# Editing a nanobody against bis(5'-nucleosyl)-tetraphosphatase

The target is bis(5'-nucleosyl)-tetraphosphatase [asymmetrical].

Target sequence: MPEIREKSCGIVLVNRGENDDSEVKFLLLHYPQGHFDFAKGHIEAGETELETAARELQEETGISEIEFYEGFREKISYQFRYEGKMIYKDVYFFIAETHETNVVLSHEHQGSGWFAYEEARKKITFDQSRKVLEKAHEYLVK

Starting nanobody, numbered sequentially: DVQLQASGGGSVQAGGSLRLSCVASQNSLKNYEVGWYRQVPGSQRERVALIRFSKITYAGSVEGRFTISRDNAKNSIYLQMNNLKPEDSAVYYCRARRLNPYWGQGTQVTVSS

Here is the predicted structure of the unmutated complex.
């Protein structure tokens, strides 16, 4: 059975703002295909999941000063056909915080934005990624 | 929910010191923004000290005299207050936040001349 498995890691990245009453904002990227989603990318040989997530974030956005939160690791899974093969893809998401709000996008992205929870939930294109945001929000409200 | 218990307040003469403590029950504070605030009757609550993303900030009126710290192993936040002045008299509240703020019950600090 020609089966390919791919693993990616991504970050639900938050910023708390400067003031006591500032809303927590979530980073979404506007991908070339038109969808909004979190920063993510393929794991490379020898990397841990967190190293992958941090590297992909830095490559896509220039953001490097982050702090990962404990106890959040959410998987999405999907499959697709490419060049006559079935590809099974898992993406593991973590939560991290940054004080860096200035995004320097790689040339492949159309844009980015920091959104409050409800706006982020509406902007995310894919249901599985929206569920990751919802679970991250549940974690953060505790 | 995070439940915070503040302690360590009391009466002291000007120039003295106090150490406030705040302990969280049931929840780790590791990834929380944490801080100390104070309030005198009839005034708004004032931020005194904050730890956010491993950065520490202080109100100008206490800088150099107060030190905030945390001990994640004891799930505790501290405020060391040195060279206290009568103007520092207030109820002091600890706060922890990821999204929703959680407040301690307050501890009274009274500084006499």
């Amino acid at each position: 059975m020609p089966e390919i498995r791919e693993k990616s890691c991504g970050i639900v990245l938050v910023n708390r703002g400067e003031n006591d009453d500032s809303e927590v904002k979530f980073l979404l990227l506007h991908y070339p295909q038109g969808h909004f989603d979190f920063a993510k990318g393929h794991i490379e040989a020898g990397e841990t999941e967190l190293e992958t997530a941090a590297r992909e974030l830095q490559e896509e956005t220039g953001i490097s000063e982050i702090e990962f939160y404990e106890g959040f690791r959410e998987k999405i899974s999907y499959q697709f056909r490419y060049e006559g093969k079935m590809i099974y893809k898992d993406v593991y998401f973590f939560i991290a915080e940054t004080h860096e709000t200035n995004v320097v996008l790689s040339h492949e992205h159309q844009g980015s934005g920091w959104f409050a929870y409800e706006e982020a939930r509406k902007k995310i294109t894919f249901d599985q990624s929206r569920k990751v945001l919802e679970k991250a929000h549940e974690y953060l409200v505790k | 929910d995070v439940q915070l218990q503040a302690s360590g307040g009391g009466s002291v003469q000007a120039g003295g010191s106090l150490r406030l403590s705040c302990v969280a029950s049931q929840n780790s504070l590791k990834n929380y923004e944490v801080g100390w605030y104070r309030q005198v009757p009839g005034s708004q609550r004032e931020r005194v000290a904050l730890i956010r993303f491993s950065k520490i900030t202080y109100a100008g009126s206490v800088e150099g005299r107060f030190t905030i710290s945390r001990d994640n192993a004891k799930n505790s936040i501290y405020l060391q207050m040195n060279n206290l002045k009568p103007e520092d008299s207030a109820v002091y509240y600890c706060r922890a936040r990821r999204l929703n703020p959680y407040w301690g019950q307050g501890t009274q600090v009274t500084v006499s001349s």

Nothing here was measured: all structures and effects on binding are computed predictions.

## Trial 1

The binder's Glu33 (CDR1) packs against target Arg16, and its Lys55 (CDR2) grazes target His99. What is expected of Glu33 to Ser with Lys55 to Ser?

Binding is likely comparable, and the parent stays. Ser33 hydrogen-bonds to target Asp20 while the binder's Tyr37 lets go of it, so gains and losses may cancel.

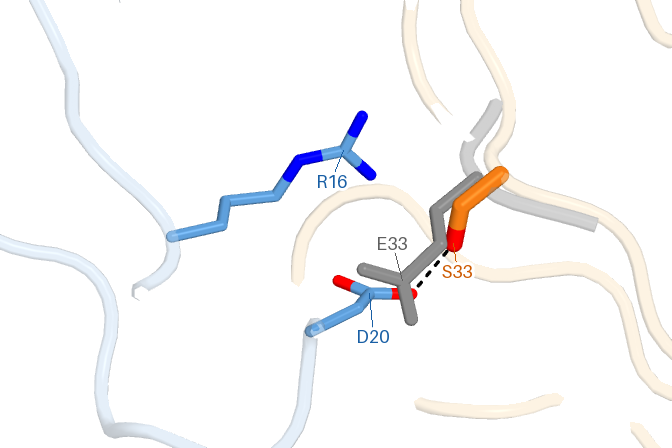
Glu33 to Ser near target Arg16 and Asp20, with the old side chain gray, the new one orange and target residues blue. Only one of the repeated predictions is pictured each time, with dashes for its possible hydrogen bonds; only those that persist from model to model count as bonds in the text.

## Trial 2

The binder's Tyr32 (CDR1) and Tyr102 (CDR3) hydrogen-bond to the target backbone at Lys142 and Val141, respectively. Do Tyr32 to Thr and Tyr102 to Leu improve the fit?

No, predicted binding worsens, and no reliable pose emerges. Threonine is short and leucine lacks a hydroxyl, so both bonds are probably lost.

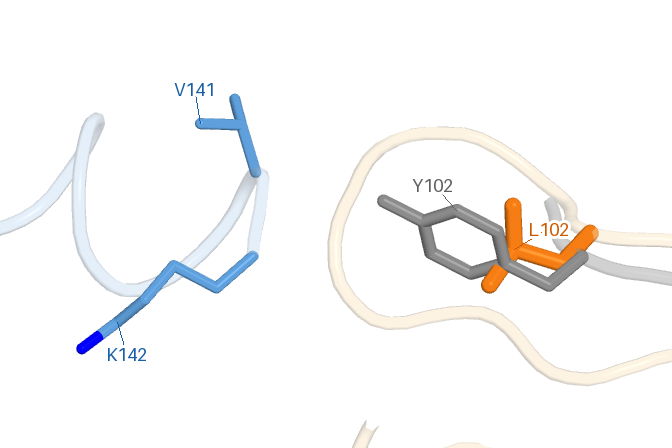
Tyr102 to Leu beside target Val141 and Lys142.

## Trial 3

The binder's Asn31 (CDR1) contacts target Arg16, Tyr69 and Glu70, while its Arg97 (CDR3) hydrogen-bonds to target Arg16 and Ser22. Should Asn31 to Tyr with Arg97 to Gln help?

No, expect a decline. The placement is too uncertain to show whether added bulk or lost charge is responsible.

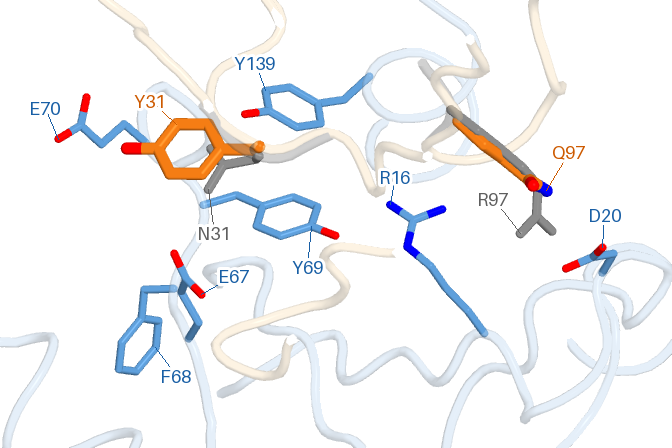
Asn31 to Tyr and Arg97 to Gln near target Arg16, Asp20, Tyr69 and Glu70.

## Trial 4

The binder's Phe53 (CDR2) lies against target residues 65–67 and 97–99. Its Arg98 (CDR3) packs against target Tyr69 and Tyr139 and hydrogen-bonds to Tyr139 and Lys142. Would Phe53 to Leu with Arg98 to His keep, gain or lose binding?

It is likely to lose binding, and the pose is uncertain. Histidine may lack arginine's reach, though either edit could be responsible.

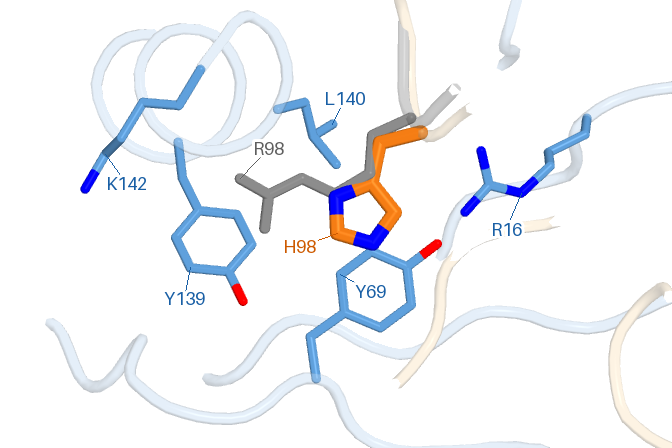
Arg98 to His among target Tyr69, Tyr139 and Lys142.

## Trial 5

In CDR3, Arg95 hydrogen-bonds to the backbone of target Asp20, and Asn100 brushes target Val141. How should Arg95 to His with Asn100 to Asp compare with the parent?

Binding is likely impaired, with no dependable pose. Both edits make the loop more negative, which may suit this acidic site poorly.

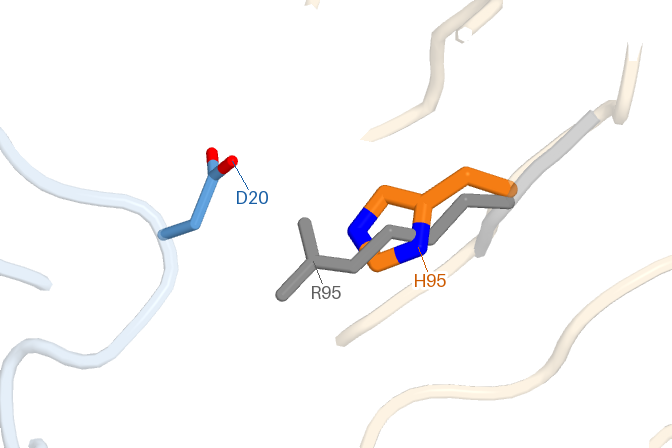
Arg95 to His near target Asp20, with the variant overlaid on the parent's pose.

## Trial 6

The binder's Asn31 touches target Arg16, Tyr69 and Glu70, and its Phe53 covers the patch around target Glu67 and Glu97. Do Asn31 to Asp and Phe53 to Met improve complementarity?

Yes, predicted binding improves, and this becomes the parent. Asp31 adds hydrogen bonds to target Tyr139 and the Gly71 backbone. Met53 covers less surface, but its neighbor Ser54 now hydrogen-bonds to target Glu67. Either set of new bonds could explain the gain.

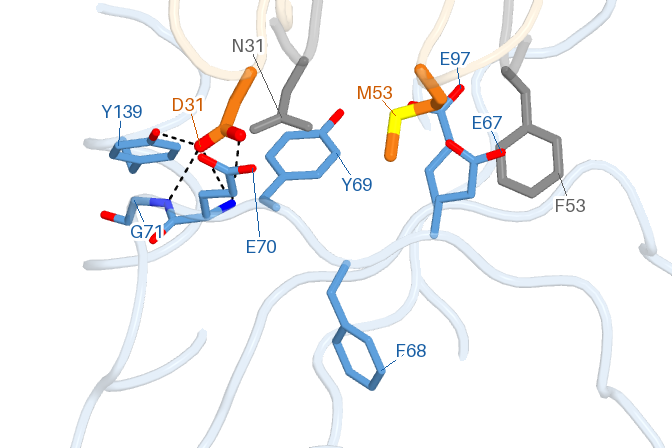
Asn31 to Asp and Phe53 to Met with target Glu67, Tyr69, Gly71, Glu97 and Tyr139.

## Trial 7

The binder's Tyr32 bonds to the backbone of target Lys142, and its Met53 rests against target Glu67 and Glu97. Should we expect improvement from Tyr32 to Phe with Met53 to Arg?

No, expect a steep decline, with no trustworthy pose. Phenylalanine lacks tyrosine's hydroxyl, and arginine may fit poorly despite the acidic neighbors.

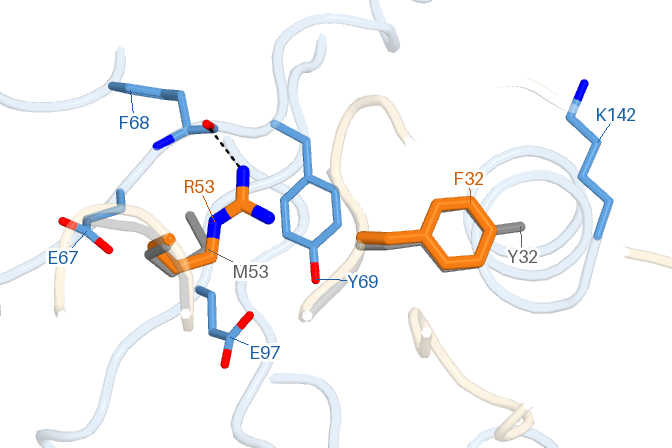
Met53 to Arg and Tyr32 to Phe near target Glu67, Glu97 and Lys142.

## Trial 8

The binder's Glu33 sits near the like-charged target Asp20. Its Leu99 (CDR3) packs against target Val24, Leu140 and Val141, with a backbone hydrogen bond to Leu140. How would Glu33 to Gly with Leu99 to Phe fare?

A large gain in binding is predicted, and both edits carry forward. Phe99 gives up the backbone bond but also reaches target Phe26 and His137, apparently filling a largely hydrophobic pocket. Gly33 may relieve repulsion, and the binder's Leu50 now packs against target Asp20. Neither edit can take sole credit.

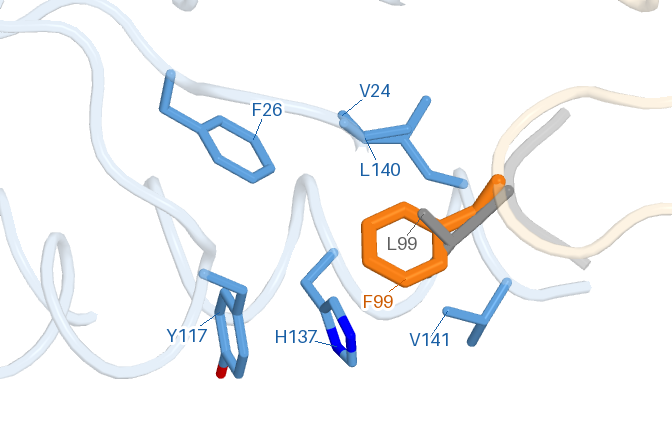
Leu99 to Phe among target Val24, Phe26, His137, Leu140 and Val141.

## Trial 9

The binder's Asp31 packs against target Tyr69 and Tyr139 and hydrogen-bonds to Tyr139, Glu70 and Gly71. What is the expected effect of Asp31 to Val?

Binding is likely much impaired. Val31 only grazes target Tyr139, and the binder's Arg98 loses its bond to that side chain. This position appears to need a polar group.

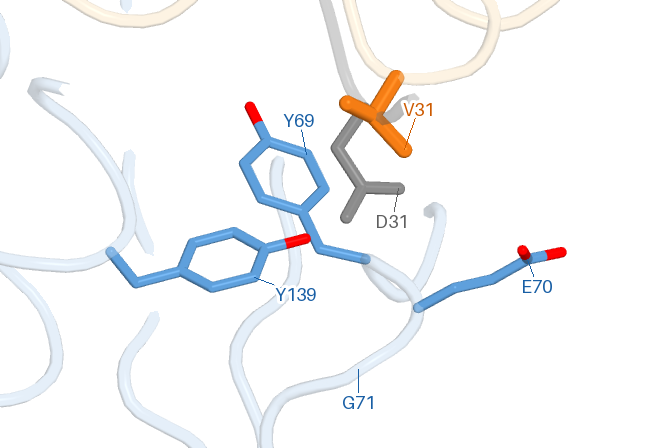
Asp31 to Val beside target Tyr69, Glu70, Gly71 and Tyr139.

## Trial 10

The binder's Asp31 holds those same contacts, and its Arg95 forms a salt bridge with target Asp20. Do Asp31 to Tyr and Arg95 to Tyr improve the interface?

No, predicted binding worsens sharply. Tyr31 packs against target Tyr69 and Glu70 without aspartate's hydrogen bonds, while Tyr95 bonds to target Asp20 but cannot pair charges. Added packing seemingly fails to repay these losses.

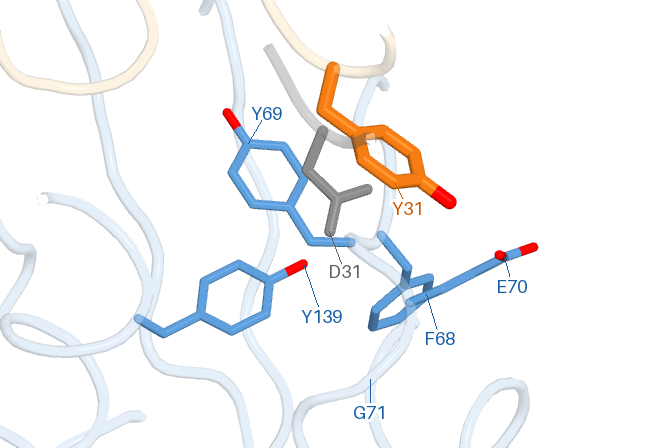
Asp31 to Tyr beside target Tyr69, Glu70, Gly71 and Tyr139.

## Trial 11

The binder's Arg97 forms a salt bridge with target Asp20, and its Arg98 hydrogen-bonds to the target backbone at Tyr139, Leu140 and Lys142. Should Arg97 to Thr with Arg98 to Phe help?

No, expect a large decline, without a credible pose. Losing both long, charged hydrogen-bond donors probably unmoors CDR3.

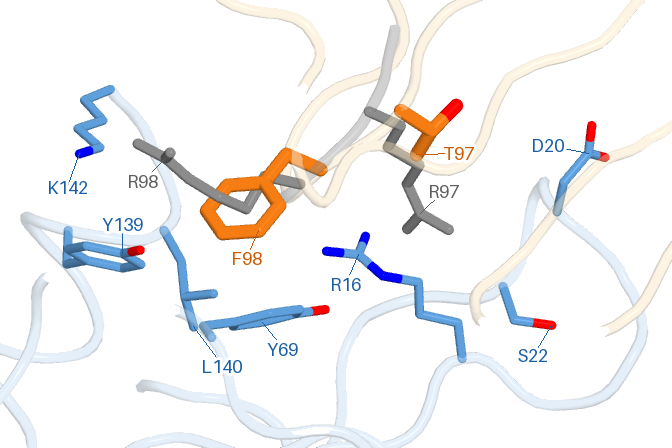
Arg98 to Phe and Arg97 to Thr near target Asp20, Ser22, Tyr139 and Lys142.

## Trial 12

The binder's Lys30 (CDR1) packs against target Glu70, and its Lys55 skims target Glu65. Would Lys30 to Asn with Lys55 to Arg keep, gain or lose binding?

It is likely to gain binding, and becomes the parent. Arg55 forms a salt bridge with target Glu18 and both packs against and hydrogen-bonds to target His99. Asn30 only brushes target Tyr139, so arginine is the likelier contributor, though it is not tested alone.

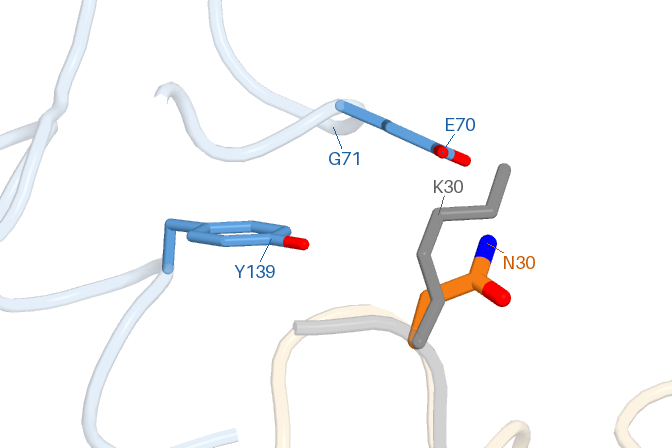
Lys30 to Asn near target Glu70, Gly71 and Tyr139.

## Trial 13

The binder's Ser28 (CDR1) has no lasting contact with the target. How should Ser28 to Phe compare with the parent?

Binding is likely improved, and the edit is kept. Phe28 makes no stable contact either. The binder's Asp31 trades bonds to target Glu70 and Gly71 for a backbone bond to target Arg16, but the contacts do not clearly explain the gain.

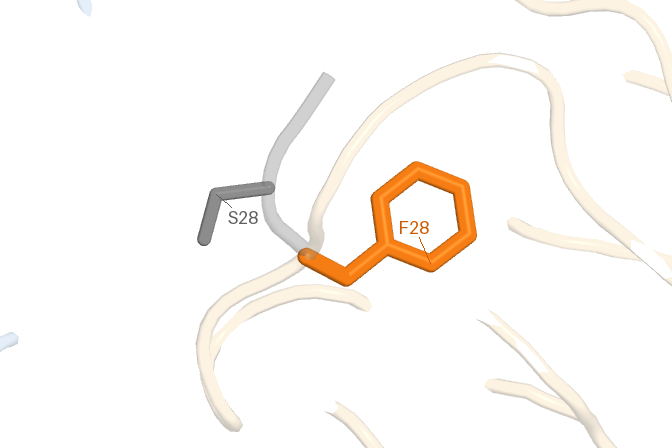
Ser28 to Phe, with no target residue close enough to draw.

## Trial 14

The binder's Tyr32 packs against and hydrogen-bonds to target Lys142, and its Arg55 engages target Glu18 and His99. Do Tyr32 to Phe and Arg55 to Ile improve the fit?

No, predicted binding worsens. Phe32 and Ile55 make only glancing contact with target Lys142 and His99, respectively. The lost hydrogen bonds and salt bridge probably account for the decline.

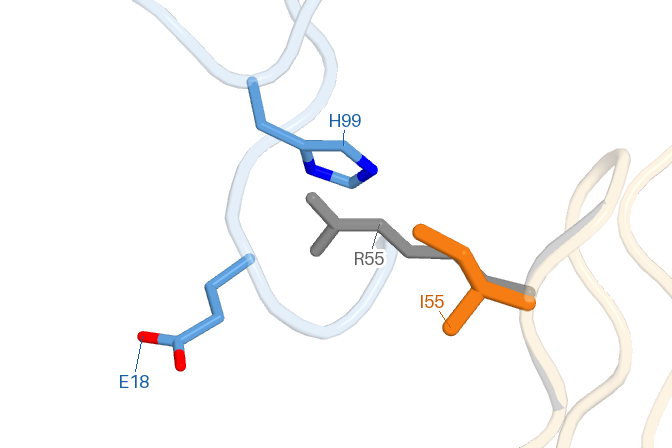
Arg55 to Ile beside target Glu18 and His99.

## Trial 15

The binder's Arg55 pairs with target Glu18, and its Phe99 occupies the pocket around target Phe26. Should we expect improvement from Arg55 to Lys with Phe99 to Leu?

No, expect a steep decline. Lys55 keeps the charge but finds no steady partner. Leu99 regains the backbone bond to target Leu140 but misses target Phe26 and His137. Shape and reach seem to matter, though the two effects cannot be separated.

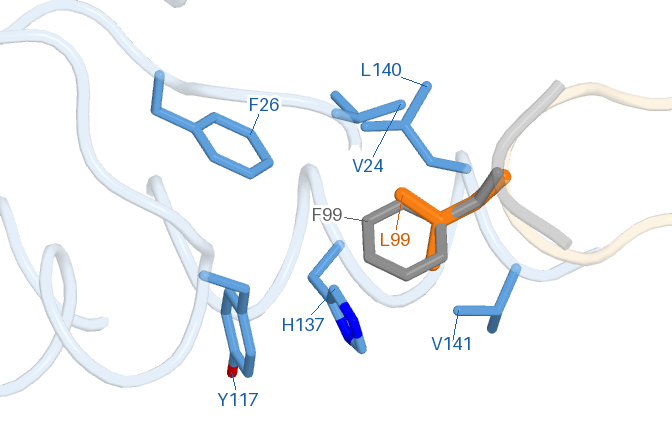
Phe99 to Leu among target Val24, Phe26, His137, Leu140 and Val141.

## Trial 16

The binder's Gly33 lightly touches target Arg16 and Asp20, and its Phe99 sits in the same pocket. How would Gly33 to Asp with Phe99 to Ile fare?

It is likely to lose much of its binding. Asp33 gains a salt bridge with target Arg16, but Ile99 falls short of target Phe26 and His137. An underfilled pocket is a plausible cause, as is an acid returning near target Asp20.

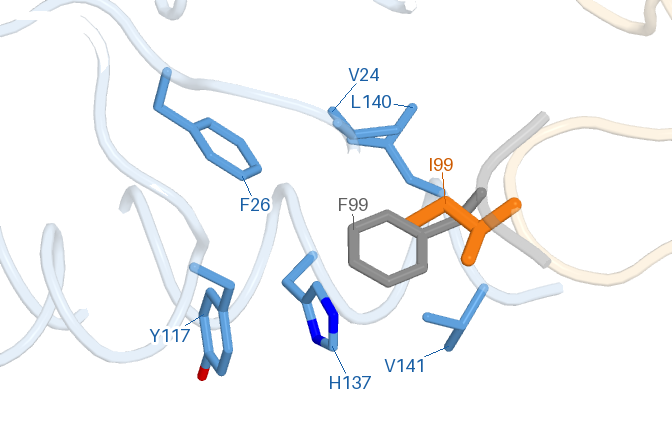
Phe99 to Ile among target Val24, Phe26, His137, Leu140 and Val141.

## Trial 17

The binder's Met53 packs against target Glu67, Tyr69 and Glu97. What is expected of Met53 to Tyr?

Binding is likely much impaired. Tyr53 loses contact with target Tyr69, and the binder's Ser54 loses its hydrogen bonds to target Glu67. A rigid ring may keep CDR2 from settling, which fits those bonds also being absent with the original phenylalanine.

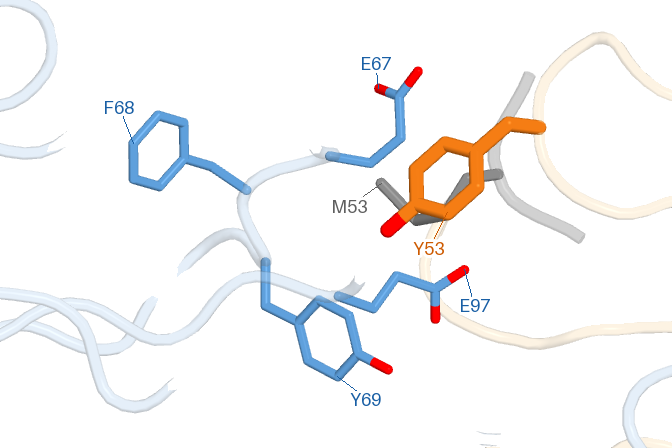
Met53 to Tyr beside target Glu67, Tyr69 and Glu97.

## What the target wants

The best design comes from trial 13 and is predicted to bind far better than the start, with a confidently modelled interface. It carries Ser28 to Phe, Lys30 to Asn, Asn31 to Asp, Glu33 to Gly, Phe53 to Met, Lys55 to Arg and Leu99 to Phe.

Final sequence: DVQLQASGGGSVQAGGSLRLSCVASQNFLNDYGVGWYRQVPGSQRERVALIRMSRITYAGSVEGRFTISRDNAKNSIYLQMNNLKPEDSAVYYCRARRFNPYWGQGTQVTVSS

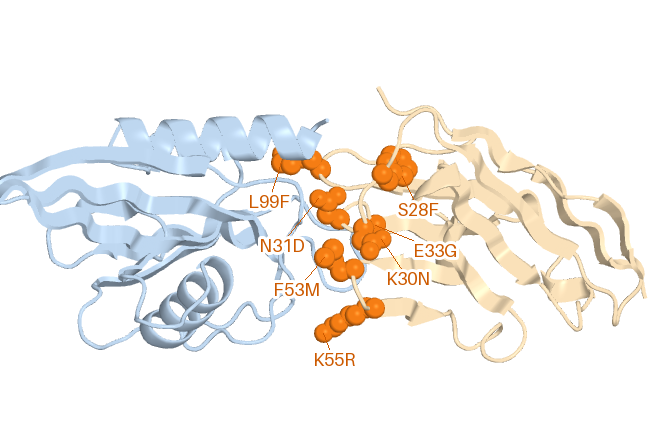
The final complex, with the target pale blue, the binder pale orange and side chains that differ from the start as orange spheres.

In CDR3, the predictions favor phenylalanine at 99 for the pocket formed by target Val24, Phe26, His137, Leu140 and Val141. They favor arginines at 95 and 97 to pair with target Asp20, and at 98 to hydrogen-bond to the target's C-terminal backbone.

In CDR2, they favor flexible methionine at 53, with Ser54 bonding to target Glu67, and arginine at 55 for target Glu18 and His99. The binder's Arg52, never edited, pairs with target Asp20 and Glu97.

In CDR1, they favor aspartate at 31 beside target Tyr139, tyrosine at 32 for target Lys142, glycine at 33 and, for unclear reasons, phenylalanine at 28.

The predictions argue against valine at 31 and tyrosine at 53. Less directly, since the evidence comes from paired edits, they discourage tyrosine at 31, an acid at 33, a smaller aliphatic side chain at 99, and loss of the Tyr32 hydroxyl or the CDR3 arginines.